Interviewer: The target is an antibiotic biosynthesis monooxygenase from Gammaproteobacteria: MQILEGLEAPYYAVIFSARASADQTDYETTIGRMLELVADMPGFLGVESAHDESGEVVVSYWRDEDAILGWKRHVEHRAAQQRGRAQWYDAYAVRVARVERSYTFFAASG

The starting minibinder is: SETLPDLLVRLLEDVKEVESDDEFRRFRQNARREFEEVVRRRGGEPTAQDRRLFQLAMFLAGLIYAALQAARRAAQQ

Predicted structure:
Amino acid sequence: MQILEGLEAPYYAVIFSARASADQTDYETTIGRMLELVADMPGFLGVESAHDESGEVVVSYWRDEDAILGWKRHVEHRAAQQRGRAQWYDAYAVRVARVERSYTFFAASG
Amino acid sequence: SETLPDLLVRLLEDVKEVESDDEFRRFRQNARREFEEVVRRRGGEPTAQDRRLFQLAMFLAGLIYAALQAARRAAQQ
């Protein structure tokens, strides 16, 4: 997992968490290809992600709340539509958070 | 024929041309139809993995759309 450097608070995190099945191979490559297409978006600061046989977490970081407010409304609308159809989808969550403080640590290469 | 990974990448490119909420709604409906068609042509039912990738793709499409709409609004001011 790549750890982002140099993000100056405040900024916004959009957190996608989901359960997954165990098949890992083409999944990782496909996720990588999709994340590259987000990287050029206005206000995008970076992405950190991890997954294993139990699930995945994708955290994208954004400078502006405005970009993610439109998305938040769409997520809330989709959640309401999906409550009667839960057995058609694996469990997932989307959370939006404002990051007030952060720091990073990188050990010297050794 | 188009594979699921290639479809999802193409959808993320296509969404960059979507400029209104009505267009985005139609984009999502079309994307679901194309997902179902790709899976059907491959044979069988969507797996949990297929549904997960599609859900992630639609989540990312929403982020792309929202970011571009915010930039378009800023450019109009």
């Amino acid at each position: 997992m790549q750890i982002l450097e140099g993000l100056e608070a405040p900024y916004y995190a959009v957190i996608f968490s989901a359960r997954a099945s165990a098949d890992q191979t083409d999944y990782e490559t496909t996720i990588g290809r999709m994340l590259e297409l987000v990287a050029d978006m206005p206000g995008f600061l970076g992405v950190e992600s991890a997954h294993d046989e139990s699930g995945e977490v994708v955290v994208s970081y954004w400078r502006d709340e405005d970009a993610i407010l439109g998305w938040k409304r769409h997520v809330e609308h989709r959640a309401a539509q999906q409550r009667g159809r839960a057995q058609w989808y694996d469990a997932y969550a989307v959370r939006v958070a404002r990051v007030e403080r952060s720091y990073t640590f990188f050990a010297a290469s050794g | 024929s188009e594979t699921l990974p290639d479809l999802l990448v193409r959808l993320l490119e296509d969404v960059k041309e979507v400029e209104s909420d009505d267009e985005f709604r139609r984009f999502r409906q079309n994307a679901r139809r194309e997902f179902e068609e790709v899976v059907r042509r491959r044979g069988g039912e969507p797996t949990a993995q297929d549904r997960r990738l599609f859900q992630l793709a639609m989540f990312l499409a929403g982020l792309i759309y929202a970011a571009l709409q915010a930039a378009r609004r800023a450019a109009q001011q």

Designer: Every structure, and every gain, loss or neutral effect, is computed rather than measured.

Interviewer: With K16M+L60A+L63I+A66V, does the binder become less sticky toward the target?

Designer: Yes, it is predicted to be far less sticky. In the starting binder, Lys16 meets the target's Met41, Leu60 its Met34, Leu35 and Val38, and Leu63 and Ala66 its Trp71. The variant cannot be placed reliably. Shrinking Leu60 may leave a hydrophobic gap, but no substitution can be blamed alone. The starting design remains the reference, which only an improvement replaces.

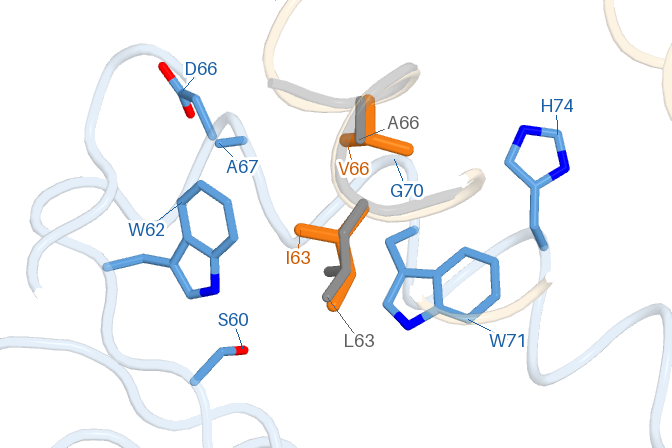
L63I and A66V overlaid on the earlier pose near target Trp62 and Trp71, with old side chains gray, new ones orange and target residues blue. Dashes in these pictures mark polar contacts in a single prediction; only those that persist from model to model count as bonds in the text.

Interviewer: Is R51I deleterious to binding?

Designer: No, it is neutral in the prediction. Arginine rests against target Trp88 and hydrogen-bonds to its backbone. Isoleucine gives up that bond but touches both Trp88 and neighboring Tyr89, perhaps an even trade. It is not kept.

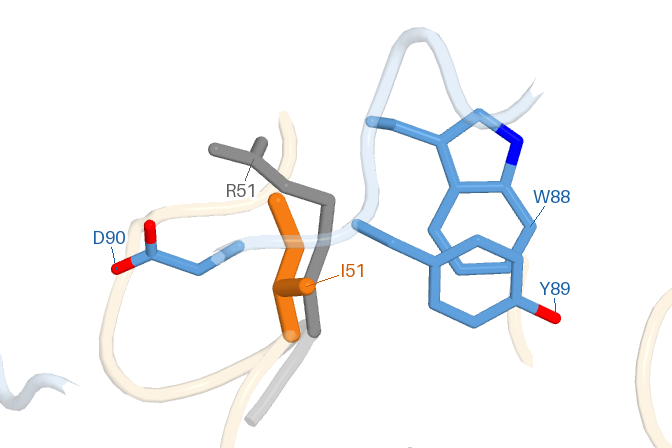
R51I beside target Trp88 and Tyr89.

Interviewer: Give a verdict on Q29E+R32V+R51I+G62S: tighter, looser or the same?

Designer: Tighter, as modelled, and this becomes the reference. Binder Arg32 sits near the target's Arg85, positive against positive, whereas valine nestles among target Ala79, Ala80, Arg83 and Trp88. Binder Glu36 also gains salt bridges to target Arg83 and Arg85. The new Glu29 only grazes the target, while Ile51 meets its Trp88 and Ser62 its Trp71. Replacing repulsion with packing is a plausible explanation, though this step does not isolate it.

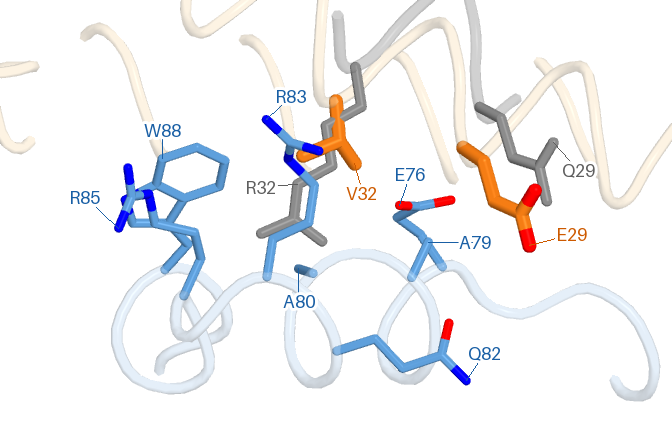
R32V and Q29E near target Ala79, Arg83, Arg85 and Trp88.

Interviewer: What happens to binding with Q49N?

Designer: It is predicted to go up, so Asn49 joins the reference. Both amides touch target Asp23, but the hydrogen bond moves from that residue's backbone to Thr25's, and contact with target Tyr27 goes. The shorter side chain may fit this loop more comfortably.

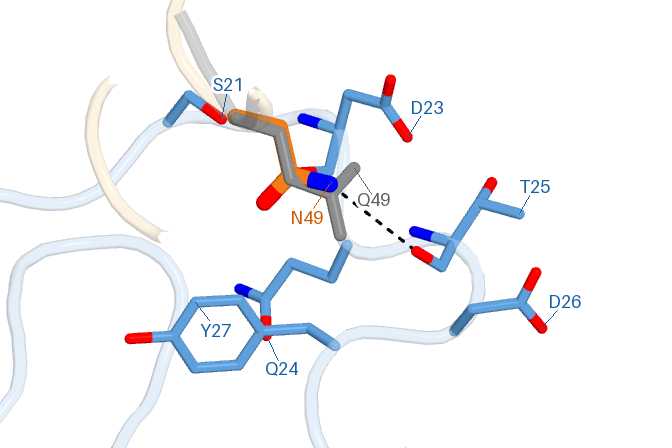
Q49N beside target Asp23, Thr25 and Tyr27.

Interviewer: Is E29A+E36A+S62N+A67G neutral for binding?

Designer: No, it is computed to be highly detrimental. Binder Ala29 loses target Ala79, Ala36 cannot make the salt bridges, and Asn62 lies against target Trp71. Gly67 only brushes target Trp62, where alanine sits firmly, and glycine may also destabilize the helix. The causes cannot be separated here.

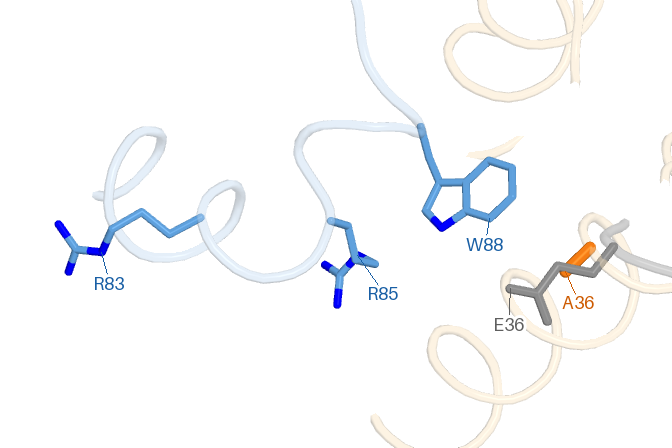
E36A near target Arg83, Arg85 and Trp88.

Interviewer: Does A57S make the binder stickier?

Designer: No, it is expected to be about equally sticky. Either side chain only skims target Met34, so the added hydroxyl probably has little to act on. The reference stands.

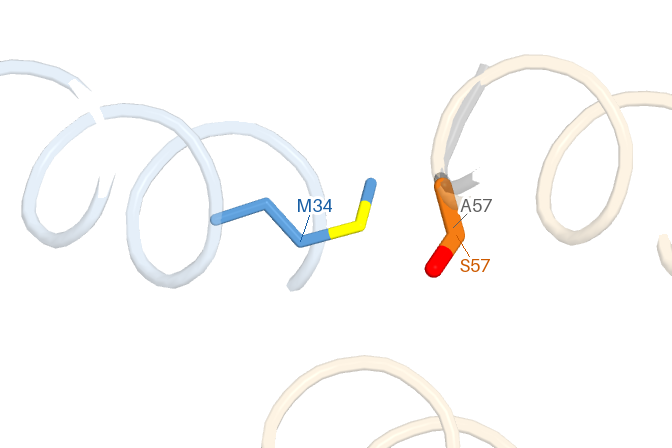
A57S beside target Met34.

Interviewer: With V38I, does the binder become less sticky?

Designer: No, predicted binding is much the same. This position on the binder's second helix has no lasting contact with the target as either valine or isoleucine. Valine stays.

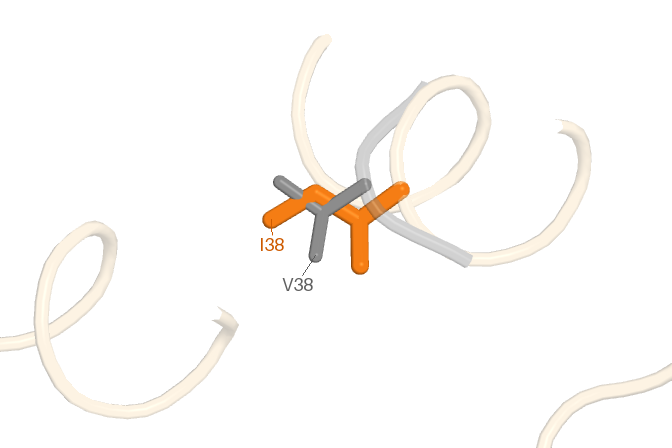
V38I, with no target residue close enough to draw.

Interviewer: Is Q55M+Y65F deleterious?

Designer: Yes, in the prediction, so both are dropped. Binder Met55 keeps glutamine's contacts with target Tyr89 and Tyr92, but Phe65 loses tyrosine's contact with target His74. Either the missing hydroxyl or the missing amide could matter beside these polar aromatic rings.

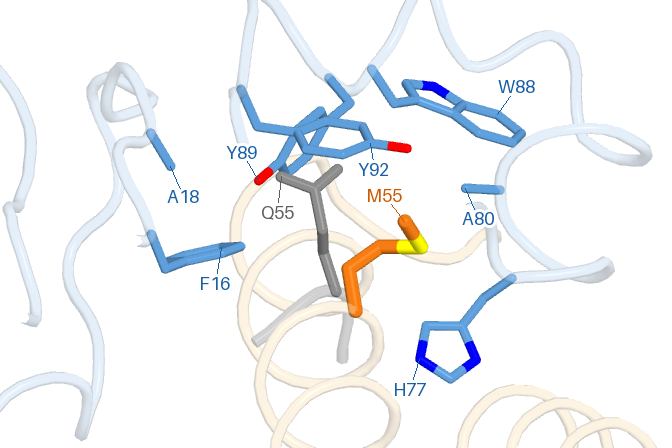
Q55M near target Phe16, Tyr89 and Tyr92.

Interviewer: Is binding tighter, looser or the same with R52Y+L60I?

Designer: Much looser, as computed. Binder Arg52 lies against target Ala20 and Tyr27, while tyrosine meets Ala18 instead. Binder Ile60 keeps target Met34 but loses Leu35 and Val38. Isoleucine branches closer to the backbone than leucine, so shape may matter as much as hydrophobicity, although either substitution could be responsible.

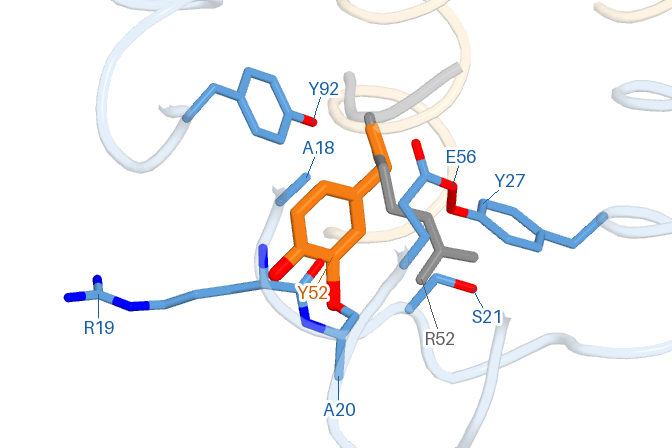
R52Y near target Ala18, Ala20 and Tyr27.

Interviewer: What happens to binding with R28Q+L60F?

Designer: It is predicted to rise, and both enter the reference. Binder Phe60 retains leucine's contacts with target Met34, Leu35 and Val38 and also reaches Val58, suggesting a better-filled hydrophobic pocket. Binder Gln28 exchanges arginine's contact with target Glu76 for a hydrogen bond to the backbone of target His74. Both may contribute.

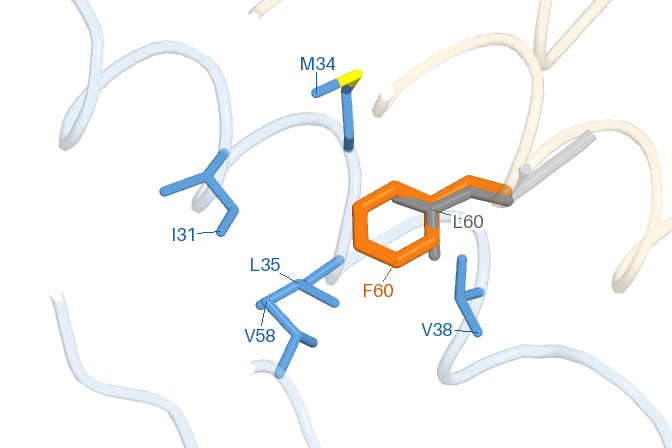
L60F among target Met34, Leu35, Val38 and Val58.

Interviewer: Is D6N+S62H a neutral change?

Designer: Yes, as modelled. At binder position 6, a salt bridge with target Arg33 becomes a hydrogen bond. Binder His62 keeps serine's contact with target His74, adds Trp71 and Val75, and bonds to the backbone of Gly70. Gains and losses may cancel, or both may be small. Neither substitution is kept.

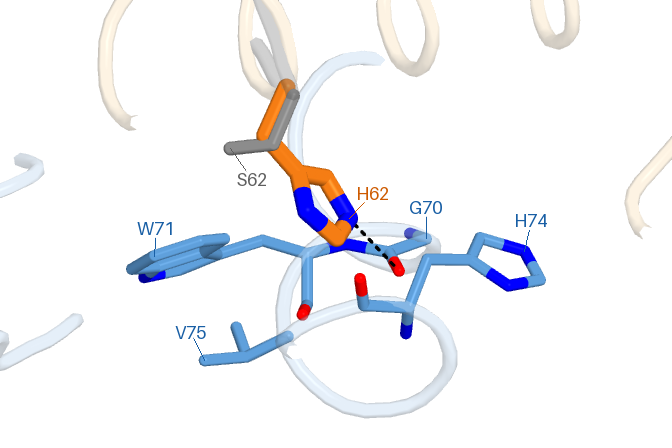
S62H beside target Gly70, Trp71, His74 and Val75.

Interviewer: Does E29Q+R33D+N49Q+F60L make the binder stickier?

Designer: No, it is predicted to be far less sticky. Binder Gln29 and Asp33 turn glancing contacts into a hydrogen bond with target Gln82 and a salt bridge with target Arg83. However, Gln49 bonds to target Ser21 instead of the Thr25 backbone, and Leu60 falls short of target Val58. The new polar contacts apparently cannot make up for what is lost.

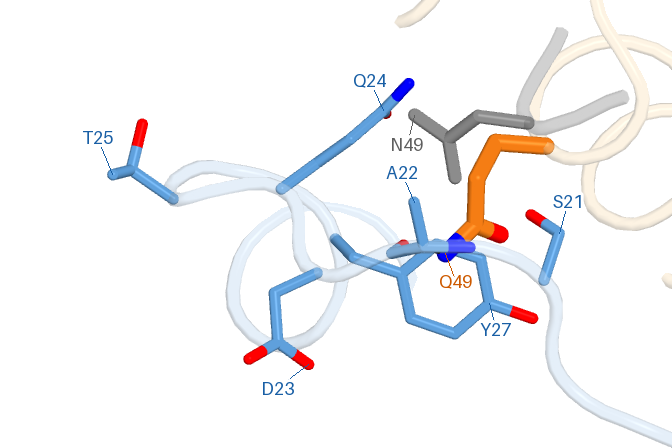
N49Q near target Ser21, Asp23 and Thr25.

Interviewer: With R33K+L56F+F59Y+A71S, does the binder become less sticky?

Designer: Yes, by a large predicted margin. Binder Phe56 reaches target Glu56 and Val58 but leaves Met34, while Tyr59 keeps target Phe16 and loses Val14, Val75 and Val94. Binder Phe60 also loses target Met34 and Val58, so extra bulk and a hydroxyl may disrupt the hydrophobic core. Contacts change little at binder positions 33 and 71.

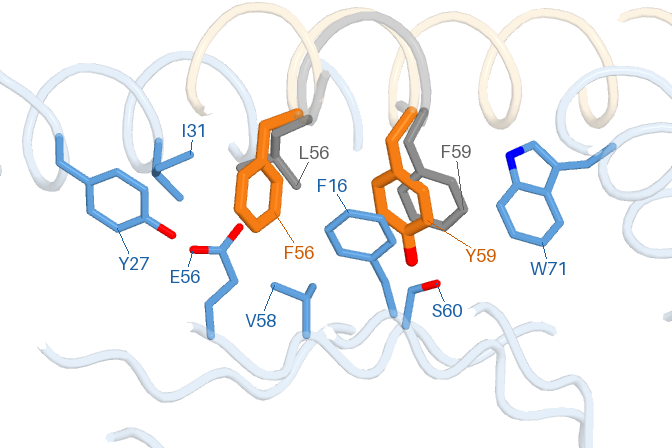
L56F and F59Y near target Phe16, Tyr27, Ile31 and Val58.

Interviewer: Is D21N+F35V+E36A+N49A deleterious?

Designer: No, it is computed to be neutral, and the reference stands. Binder Asn21 eases away from target His74, Val35 still meets target Trp88, and Ala36 loses the salt bridges. Ala49 trades its loop hydrogen bond for contact with target Tyr27, to which binder Asp50 now bonds. The contacts do not fully explain this tolerance, but neither Glu36 nor Asn49 appears indispensable.

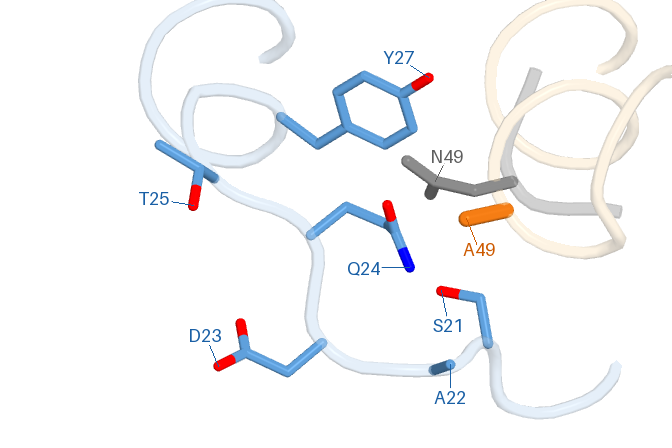
N49A near target Asp23, Thr25 and Tyr27.

Interviewer: What is the verdict on E29Q+V32R+N49Q+F60L?

Designer: Much looser, in the prediction. Each substitution restores a starting residue. Binder Arg32 hydrogen-bonds to target Tyr89 but gives up valine's packing, Gln29 loses a faint contact, Gln49 bonds to target Asp23 rather than Thr25, and Leu60 loses target Val58. This supports the earlier gains as a group.

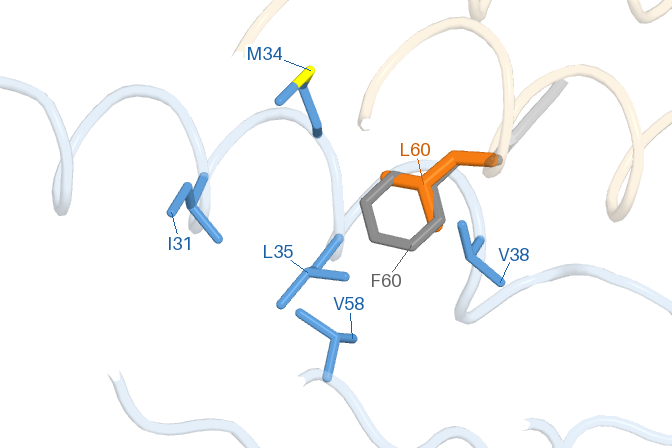
F60L among target Met34, Leu35, Val38 and Val58.

Interviewer: What happens with I51M+Q55M+S62W+A67V?

Designer: Binding is expected to go down. Both binder methionines lose contact with target Tyr89. The new Trp62 adds target Trp71, and Val67 shifts from target Met41 to its Pro42 and Trp62. Meanwhile, binder Phe24 and Tyr65 lose target His74, possibly because the bulky tryptophan crowds them.

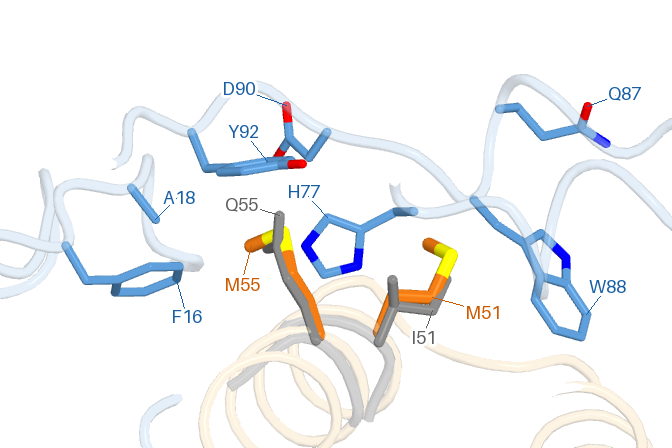
Q55M and I51M near target Phe16, Trp88 and Tyr92.

Interviewer: Is E29R+R52Y+L63F+A71V neutral for binding?

Designer: No, it is modelled as very detrimental. Binder Tyr52 loses arginine's salt bridge to target Glu56 and its contact with Tyr27, and binder Asn49 lets go of the nearby loop. Phe63 adds target Val14 and Trp71, while Arg29 remains peripheral and Val71 stays on target Pro42. Both steps containing R52Y fare badly, which casts suspicion on it without isolating it.

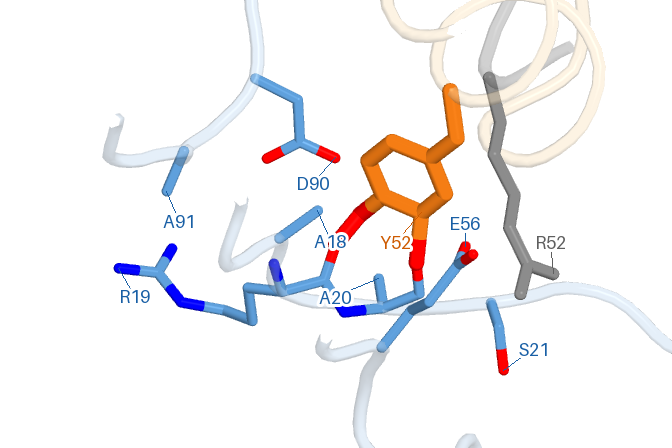
R52Y near target Ala18, Ala20 and Glu56.

Interviewer: Does E13R make the binder stickier?

Designer: No, it is predicted to be about equally sticky, so glutamate stays. Both side chains lean on target Leu37, presumably through their carbon stems, which would leave the charge unimportant.

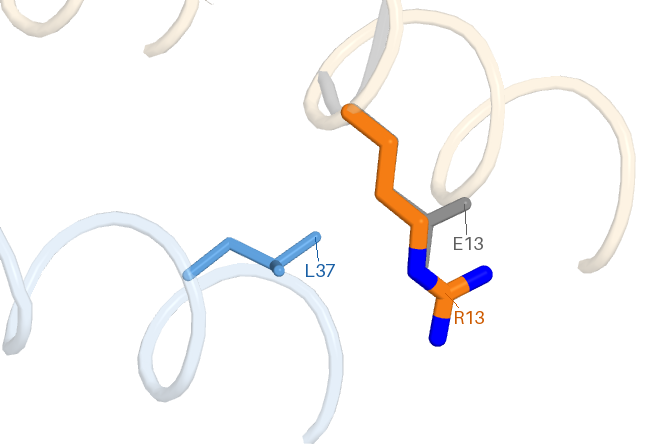
E13R beside target Leu37.

Interviewer: Which design is best overall?

Designer: The one carrying R28Q+Q29E+R32V+Q49N+R51I+L60F+G62S, predicted to bind far better than the start: SETLPDLLVRLLEDVKEVESDDEFRRFQENAVREFEEVVRRRGGEPTANDIRLFQLAMFFASLIYAALQAARRAAQQ

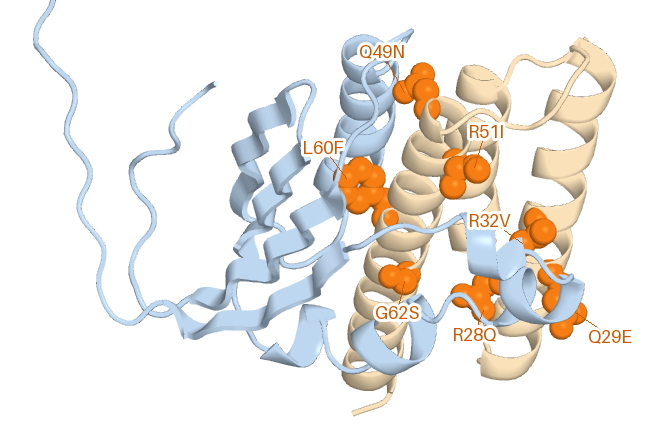
The final complex, with the target pale blue, the binder pale orange and side chains that differ from the start as orange spheres.

Interviewer: What does this target want from a binder?

Designer: The predictions favor a closely fitted hydrophobic face on the binder's third helix. Leu56 and Phe59 flank target Phe16, Phe60 reaches from target Met34 to Val58, and Leu63 meets target Trp62. Toward that helix's start, they favor a short amide at position 49 for the target's loop backbone, and arginine at 52 near target Tyr27 and Glu56. On the second helix, they favor a small hydrophobic residue at 32 and a hydrogen-bonding glutamine at 28. Binder positions 13, 38 and 57 tolerate the substitutions tried.

The predictions argue against positive charge at binder position 32, tyrosine at 52, smaller side chains at 60, and extra bulk or polarity at 56 and 59. These warnings, like most of the preferences, are inferred from substitutions made together.